# Antibody substitutions at the surface of a Setaria italica beta-barrel protein

The starting design is an antibody Fv whose heavy and light chains both meet the target, the retrovirus-related Pol polyprotein from transposon TNT 1-94-like beta-barrel domain-containing protein of Setaria italica.

Target: DPNRGRFRCPIYFDSGATVHVVGDVWMLQGYQVLAEPWPIAVADGHPLVVVGIGSISQEGFMIPNVFHVQGLKMNLISVSQLDRGHGLFSGFHDGMCKVLKRGGDVVGGGFLLANGLYELSFLEVPETETGEEAGSTIQPM

Starting design: VH: EVKLEESGGGLVQPGGSLKLSCAASGFTINNREMSWVRQTPDKRLELVAATFIDGIGKYYPDSVKGRFTISRDRAKNTLYLQMSSLKSEDTAMYYCTRALNYSNFAFGYWGQGTLVTVSA VL: DIVMTQSQKFMSTSVGDRVTVTCKASQNVYNSLAWYQQKPGQSPKGLIYSATNRFSGVPDRFIGSGSGTDFTLTISNVQSGDLAEYFCQQNRITSLTFGAGTKLELK

The predicted pose of the binder on its target:
Amino acid sequence: DPNRGRFRCPIYFDSGATVHVVGDVWMLQGYQVLAEPWPIAVADGHPLVVVGIGSISQEGFMIPNVFHVQGLKMNLISVSQLDRGHGLFSGFHDGMCKVLKRGGDVVGGGFLLANGLYELSFLEVPETETGEEAGSTIQPM
Amino acid sequence: EVKLEESGGGLVQPGGSLKLSCAASGFTINNREMSWVRQTPDKRLELVAATFIDGIGKYYPDSVKGRFTISRDRAKNTLYLQMSSLKSEDTAMYYCTRALNYSNFAFGYWGQGTLVTVSA
Amino acid sequence: DIVMTQSQKFMSTSVGDRVTVTCKASQNVYNSLAWYQQKPGQSPKGLIYSATNRFSGVPDRFIGSGSGTDFTLTISNVQSGDLAEYFCQQNRITSLTFGAGTKLELK
Repeated sequence: DPNRGRFRCPIYFDSGATVHVVGDVWMLQGYQVLAEPWPIAVADGHPLVVVGIGSISQEGFMIPNVFHVQGLKMNLISVSQLDRGHGLFSGFHDGMCKVLKRGGDVVGGGFLLANGLYELSFLEVPETETGEEAGSTIQPM
Repeated sequence: EVKLEESGGGLVQPGGSLKLSCAASGFTINNREMSWVRQTPDKRLELVAATFIDGIGKYYPDSVKGRFTISRDRAKNTLYLQMSSLKSEDTAMYYCTRALNYSNFAFGYWGQGTLVTVSA
Repeated sequence: DIVMTQSQKFMSTSVGDRVTVTCKASQNVYNSLAWYQQKPGQSPKGLIYSATNRFSGVPDRFIGSGSGTDFTLTISNVQSGDLAEYFCQQNRITSLTFGAGTKLELK
């Protein structure tokens, strides 16, 4: 329900997640329903199923290519997807995490919580890839 | 500059196979929704394959399911469409497409197309 | 699957006129609707995304409207260069289905 308002749920930065996942559809903008659900491998033997894709778009957060998994209780942003999909660097030290563009600009960050998880305070993934920035704007149609 | 260039089309007999290629530049194909769309002689457009980031999901309509396979090669930044068991109704111009941006899946970029003709 | 219906296959017009191309979805697609233009001998090109937003470089005379199931593309002050076929397409569900197209012709 796009009109229910946007509750701020914790978003965790996770090196173990292979893709960005959320459990609630209301977190996503530009939601696209999968015509055929995708199973995701799970460690406990119970498969999780992706049913949609969208972007997180809230104050401080712009994260594309986020997968909606029914029944998931946590919202995870994948370190590896940021690296492979967007060419972003991630670092962890002194109870902090940072996400950087190739040129060194900080685009995200967060803090280690008492429960041992890093919670993102912000993450604004650039609209274009580094290669696109170097060569172009979106071409006229 | 985002560019898509298809190749590999040609004349093939029914039951034959063909592999189409789409060379991409200006972006990394693994992080965008990529598709193959065909236009039949009557000018109708239809999706024949779509793949999502990192190969985590694919879609094929029933008309080609089991006969067509979309894939990509990250090292070559190239999208492929492997077609087998071709039928005359597969005759079409085949376009490689990419989503407009990360937040919108409209077909923002189209190649020039490669013609596939399936004829005895 | 979502069926996209463009009830008019052909439309005749004159330079300077206003034309409206319609598209109906068989179920709610919210604003996940795009319009494409295809001139003779060319690949399709994006005109409108998210029902109402123009792609970069598209003139203001192309106006998309509607939501849910009923959508229109209005072309004001038609130019000779607007002679093309226009397709709608839903991207709410990953089957990404198209309308059959509407060809705009000069009288």

Numbering runs sequentially along each chain, not by an antibody scheme. Binder residues are marked heavy or light. Every structure and effect here comes from prediction, with nothing measured in a lab.

Heavy CDR-H2 lies against a hydrophobic patch that includes target Trp38, Ile53 and Phe67. CDR-H1 reaches target Gly85 and Glu129, while heavy Tyr102 in CDR-H3 rests against target Pro64, His86 and Glu127. Light CDR-L3 runs along the target loop from Gln32 to Ala35, hydrogen bonding through its backbone. Each round is compared with the working design, the best one so far.

## Heavy CDR-H2

Q: In round 1, what is the expected effect of heavy Gly57Val on binding?

A: It is expected to enhance binding, and it enters the working design. Glycine only grazes target Trp38, whereas valine settles against target Leu34 and Phe67, probably filling empty hydrophobic space. Elsewhere, heavy Glu33 and Tyr102 gain hydrogen bonds to target Gln32 and Glu129, respectively, and heavy Ile53 meets target Ile53.

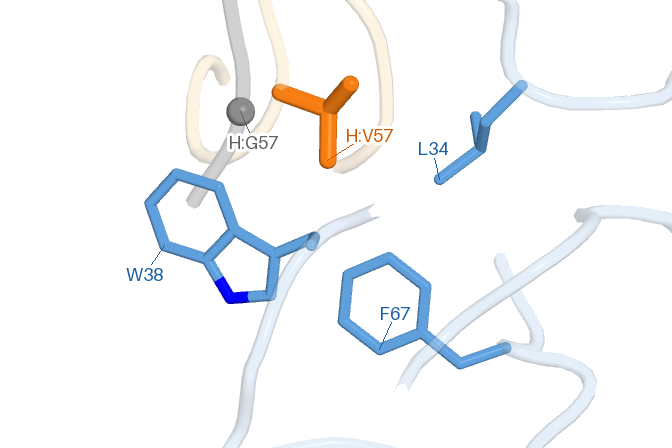
Heavy Gly57Val beside target Leu34, Trp38 and Phe67, with the old side chain in gray, the new in orange and target residues in blue. In every panel, a dashed line is a polar contact in that particular model; only those that persist from model to model count as bonds in the text.

Q: Does predicted binding go down with heavy Val57Leu in round 2?

A: No, it stays about level, and valine remains. Leucine reaches the same target Leu34 and Phe67, though the hydrogen bonds gained in round 1 disappear. Either aliphatic side chain seems to serve here.

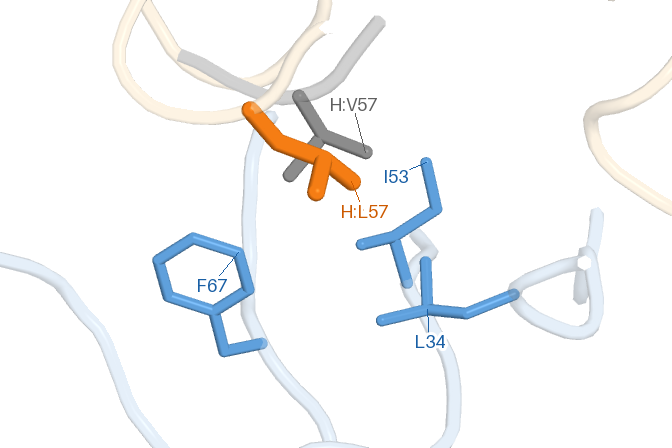
Heavy Val57Leu with target Leu34, Ile53 and Phe67.

## Light CDR-L3 and the surrounding loops

Q: Is round 3's light Arg92Met variant a weaker or stronger predicted partner?

A: Much weaker, it appears, so it is dropped. Arginine makes a main-chain hydrogen bond with target Val33, while the variant cannot be placed reliably on the target. Methionine could offer the same backbone atoms, so that bond alone does not explain the loss.

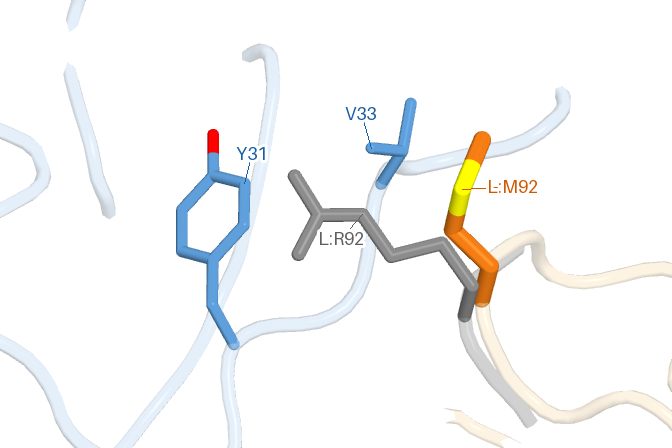
Light Arg92Met, overlaid on the earlier pose, with target Tyr31 and Val33.

Q: How does predicted affinity change with heavy Phe27Leu + light Thr94Val in round 4?

A: It falls sharply, and neither is kept. Heavy Phe27 in CDR-H1 only brushes target Glu132, but light Thr94 lies against target Gln32 and Leu34 and hydrogen bonds to the backbone of Val33 and Ala35. The variant has no dependable binding position. Valine lacks threonine's hydroxyl, making a lost bond to Ala35 a plausible cause, though neither substitution is tried alone.

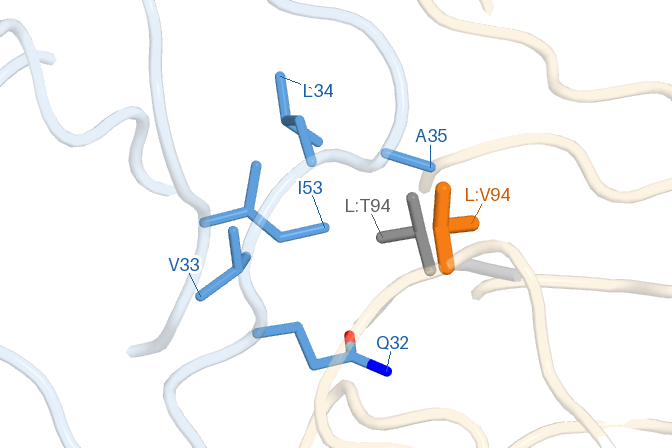
Light Thr94Val, overlaid on the earlier pose, with target Gln32, Val33, Leu34 and Ala35.

Q: What is expected of heavy Phe27Trp + heavy Tyr59Met + heavy Asn101Asp in round 5?

A: They are expected to diminish binding and are set aside. Trp27 loses the faint touch on target Glu132, Met59 retains tyrosine's contact with target Ala35, and position 101 makes no lasting contact either way. Heavy Thr28, Asn31 and Tyr102 lose hydrogen bonds, and heavy Asp62 comes near the similarly charged target Glu36. These indirect changes may account for the decline.

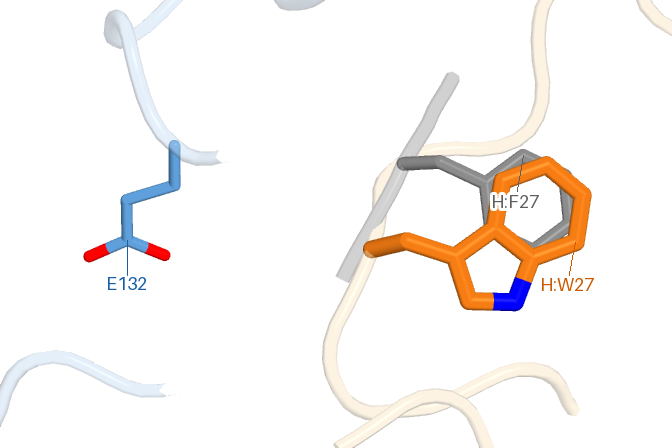
Heavy Phe27Trp with target Glu132.

Q: Does predicted binding go down after light Ser95Thr in round 6?

A: Yes, steeply, so serine stays. It only skims target Ala35, yet with threonine the model finds no trustworthy placement. The contacts do not explain this; the extra methyl group might disturb the shape of CDR-L3.

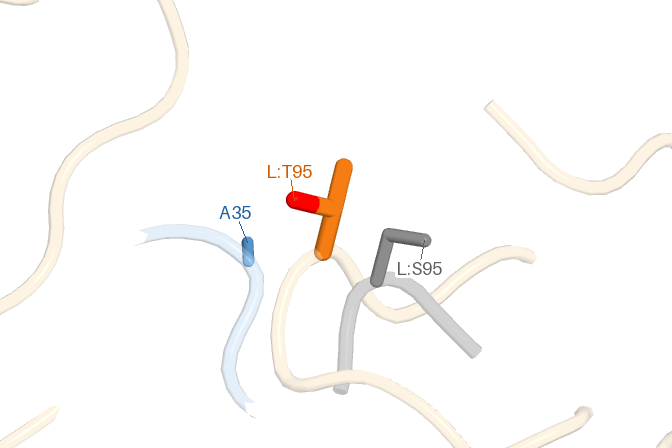
Light Ser95Thr with target Ala35.

Q: Does heavy Ile56Leu + light Asn91Tyr make a weaker or stronger predicted partner in round 7?

A: Stronger, it appears, and both join the working design. Heavy Leu56 holds on to target Phe67 but gives up Trp38, while light Tyr91 keeps the backbone hydrogen bond to target Gln32. Heavy Thr28 and Asn30 lose hydrogen bonds. The contacts offer no clear reason for the gain, and neither substitution can claim it alone.

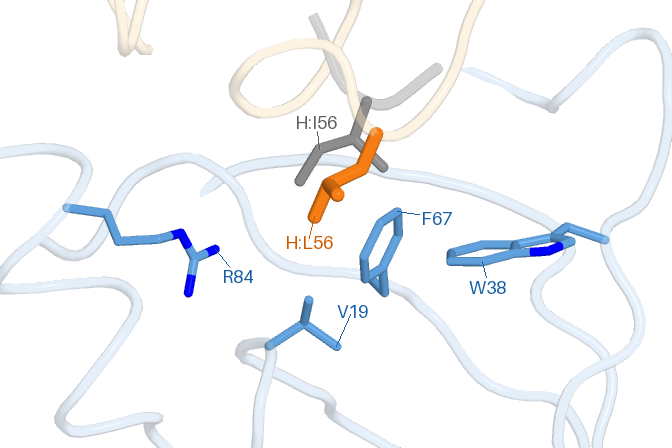
Heavy Ile56Leu with target Val19, Trp38, Phe67 and Arg84.

Q: What happens to predicted affinity with light Asn53Ser + light Ile93Ala + light Leu96Val in round 8?

A: It falls, and the set is discarded. Position 53 in CDR-L2 stays clear of the target, and position 96 grazes target Gln32 either way. Ile93 rests against target Ala35, whereas alanine merely brushes Gln32 and Val33. That lost hydrophobic contact may matter, despite new contacts from heavy Phe105 and light Thr94.

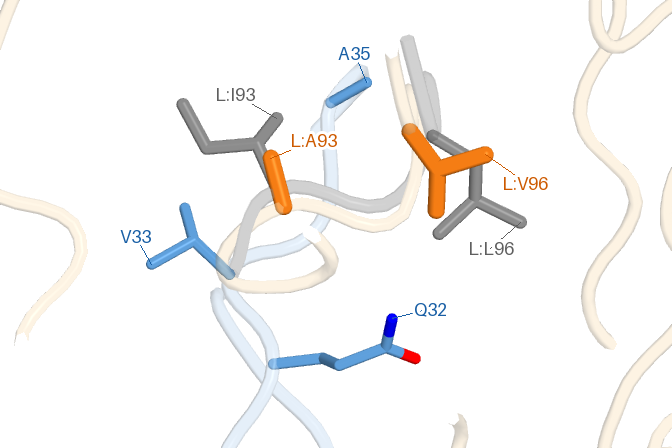
Light Ile93Ala + light Leu96Val with target Gln32, Val33 and Ala35.

## Heavy CDR-H1, CDR-H3 and their neighbours

Q: In round 9, what is the expected effect of heavy Asn31Ser + light Tyr49Leu?

A: Essentially none is expected, so the working design stands. Heavy Ser31 preserves asparagine's hydrogen bonds to target Asn65 and Gly85 and stays against His86, though it no longer bonds to it. A smaller polar residue seems adequate here. Light position 49, in the framework, makes no lasting contact before or after.

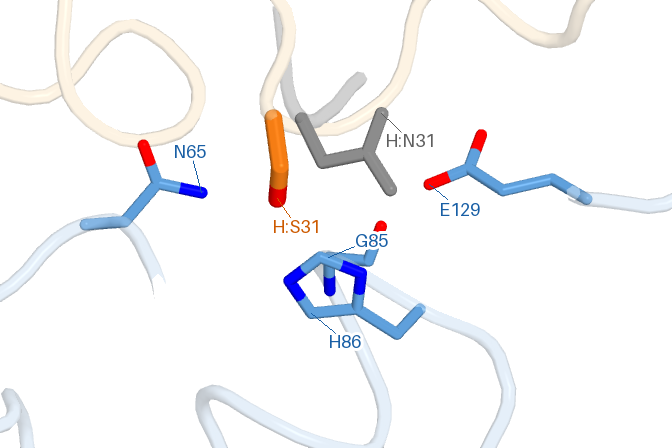
Heavy Asn31Ser with target Asn65, Gly85 and His86.

Q: Does predicted binding go down with heavy Asn101Ser + heavy Tyr102Leu in round 10?

A: No, it stays about level, and neither is adopted. The antibody shifts, and Ser101 makes only glancing contacts, as asparagine did. Leu102 still covers target Pro64, His86 and Glu127 and bonds to Ser55, trading tyrosine's hydrogen bond to Glu129 for a backbone bond to Glu127. Heavy Arg32 loses its own bond to Glu127. Leucine's hydrophobic bulk may be enough in this setting.

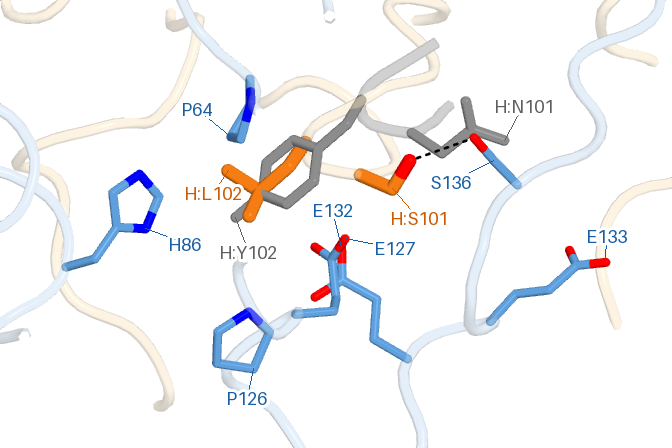
Heavy Asn101Ser + heavy Tyr102Leu with target Pro64, His86, Glu127 and Glu132.

Q: Is the heavy Phe105Pro variant of round 11 a weaker or stronger predicted partner?

A: Stronger, it appears, and proline is carried forward. Phenylalanine lies against target Gly30 and Gln32, and proline retains only Gln32. Heavy Ser103 now forms a main-chain hydrogen bond with Gly30, although heavy Asp54 loses its salt bridge to target Arg84. The smaller, more rigid residue may let CDR-H3 approach Gly30 in a favorable shape.

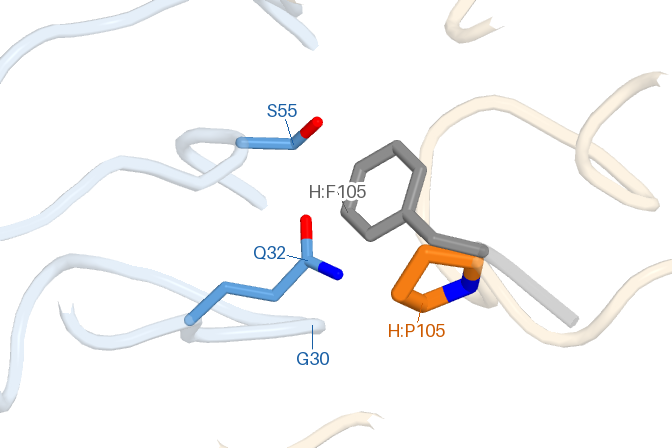
Heavy Phe105Pro with target Gly30, Gln32 and Ser55.

Q: How does predicted affinity respond to heavy Asn31Ser + heavy Ile53Ser + heavy Ser103Arg in round 12?

A: It rises, and all three enter the working design. The antibody shifts, with Ser31 keeping asparagine's contacts. Ser53 leaves target Ile53, stays against Asn65 and Phe67, and hydrogen bonds to Gln81. Arg103 retains the bond to target Gly30, stretches along Ser57 and Met62, bonds to Ser57 and forms a salt bridge with Glu127.

Heavy Arg32 switches from target Glu127 to Glu132, and heavy Val2 and Thr28 gain contacts on that acidic loop, while heavy Phe52 and Leu56 lose hydrophobic ones. An added positive charge plausibly suits the loop, but its share of the gain is not isolated.

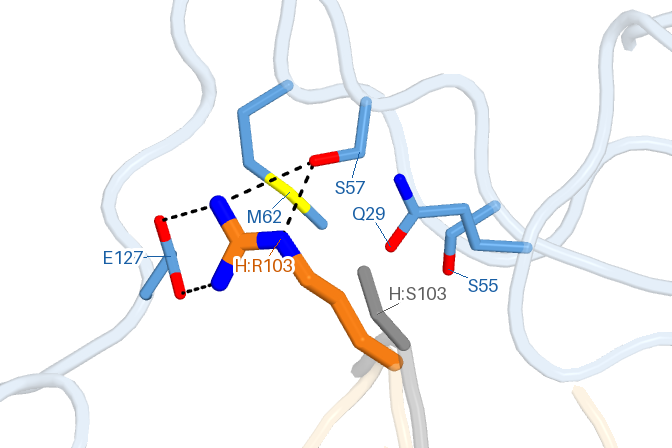
Heavy Ser103Arg with target Ser57, Met62 and Glu127.

## Light CDR-L2 and the rim of the interface

Q: What is the expected effect of light Arg54Lys + light Ser56Arg + light Leu96Ile in round 13?

A: They are expected to diminish binding greatly and are rejected. Position 54 remains out of contact, Arg56 newly brushes target Ser136 to Ile138, and position 96 still skims target Gln32. Heavy Thr28 loses its hold on target Glu129, and heavy Asn30 leaves Gly85. Arg56 might displace the target's tail, but these contacts hardly explain so large a drop.

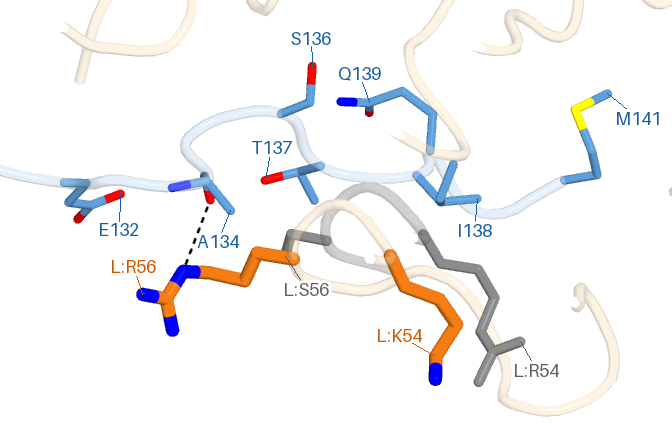
Light Arg54Lys + light Ser56Arg with target Glu132, Ser136, Thr137 and Ile138.

Q: Does predicted binding go down after heavy Leu100Gln + light Tyr49Asn in round 14?

A: No, it stays about level, and neither is retained. Neither position engages the target steadily before or after, which may be why polar replacements are tolerated. Heavy Arg103 loses its hydrogen bond to target Ser57 without evident cost.

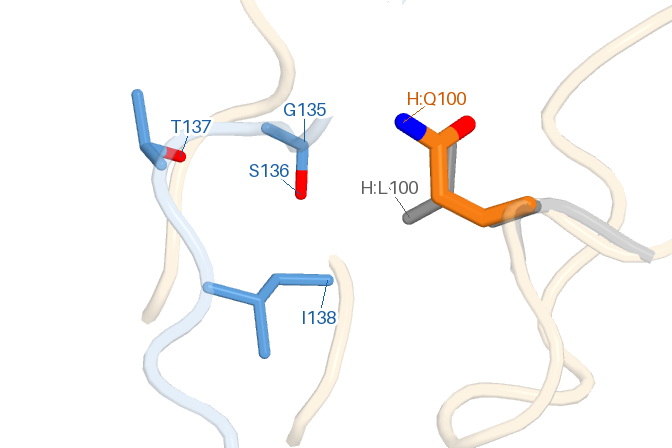
Heavy Leu100Gln with target Gly135, Ser136, Thr137 and Ile138.

Q: Is round 15's light Ser56Gly variant a weaker or stronger predicted partner?

A: Apparently neither, so serine remains. Neither residue has a lasting target contact, suggesting that the hydroxyl contributes little.

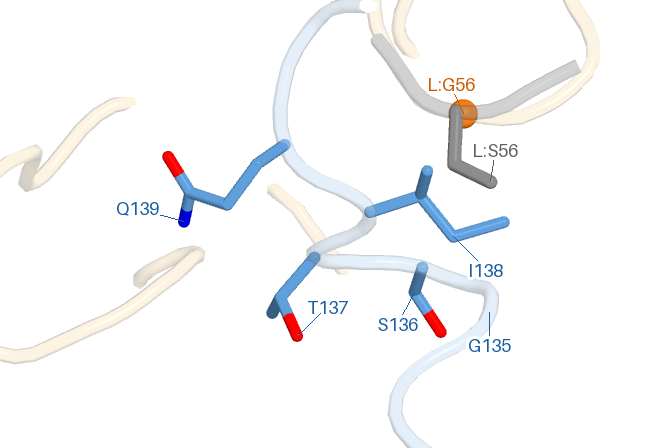
Light Ser56Gly with target Gly135 through Gln139.

## Heavy CDR-H3 and its light-chain neighbours

Q: How does predicted affinity change with heavy Tyr102Leu + light Arg54Lys + light Tyr91Leu in round 16?

A: It falls, and the working design is unchanged. Heavy Leu102 keeps target Ser55, Pro64 and Glu127 but loses Met62 and His86. Light Leu91 gives up the backbone bond to target Gln32, and light Lys54 stays out of contact. Heavy Val2, Thr28 and Arg32 lose contacts with the acidic loop. Leu102 retained His86 and was tolerated in round 10, so the altered surroundings or accompanying substitutions may be responsible.

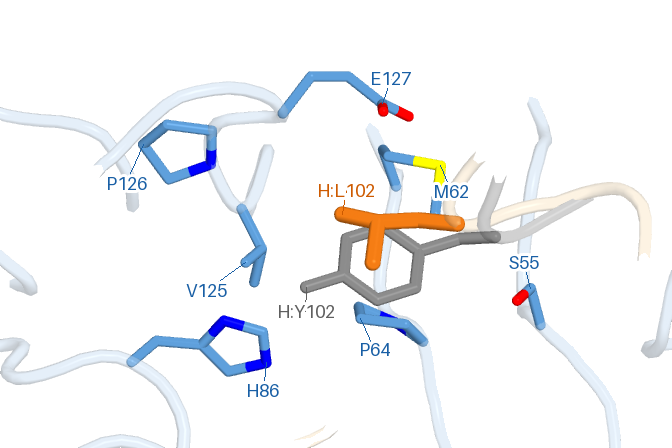
Heavy Tyr102Leu with target Ser55, Met62, Pro64, His86 and Glu127.

Q: In round 17, what is the expected effect of heavy Tyr102Asn?

A: It is expected to diminish binding greatly, so tyrosine stays. Asparagine keeps the backbone bond to target Ser55 and the contact with Pro64, but no longer reaches Met62, His86 or Glu127. Heavy Glu33, Asp54 and Arg103 also lose contacts. A small polar side chain probably leaves too much of this site unfilled.

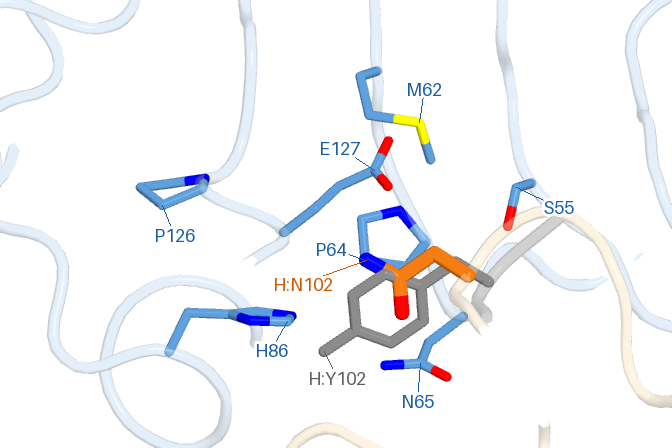
Heavy Tyr102Asn with target Ser55, Met62, Pro64, His86 and Glu127.

## The whole interface

The best design is that of round 12, with a confidently modelled interface and far better predicted binding than the start. It carries heavy Asn31Ser + Ile53Ser + Ile56Leu + Gly57Val + Ser103Arg + Phe105Pro, together with light Asn91Tyr.

Final design: VH: EVKLEESGGGLVQPGGSLKLSCAASGFTINSREMSWVRQTPDKRLELVAATFSDGLVKYYPDSVKGRFTISRDRAKNTLYLQMSSLKSEDTAMYYCTRALNYRNPAFGYWGQGTLVTVSA VL: DIVMTQSQKFMSTSVGDRVTVTCKASQNVYNSLAWYQQKPGQSPKGLIYSATNRFSGVPDRFIGSGSGTDFTLTISNVQSGDLAEYFCQQYRITSLTFGAGTKLELK

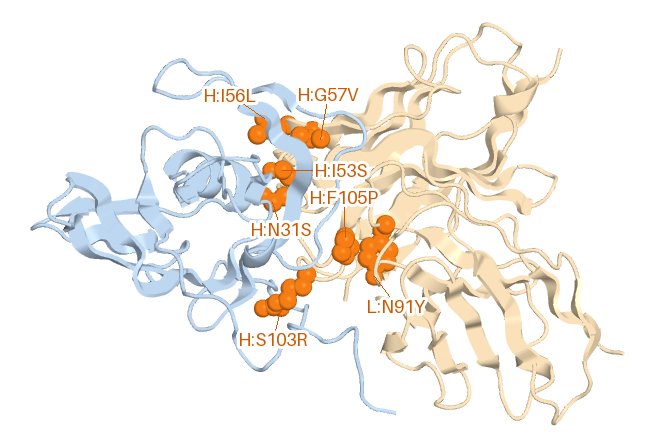
The whole final complex, with the target pale blue, the binder pale orange and side chains that differ from the start as orange spheres.

The predictions favor an aliphatic side chain at heavy 57 against target Leu34 and Phe67, and a large one at heavy 102, most reliably tyrosine, across target Met62, Pro64, His86 and Glu127. They favor proline at heavy 105 beside target Gln32.

With less certain individual credit, they favor heavy Leu56 and light Tyr91, small polar residues at heavy 31 and 53 near the target's Gln81 to His86 stretch, and arginine at heavy 103. That arginine joins heavy Arg32 and Arg98 in pairing with the acidic loop at target Glu127 and Glu132.

They also favor leaving light Arg92, Ile93, Thr94 and Ser95 intact along target Tyr31 to Ala35, where even conservative changes accompany large predicted losses. Avoid disturbing that stretch of CDR-L3 or putting a small polar residue at heavy 102, and expect little from substitutions that stay out of the target's reach.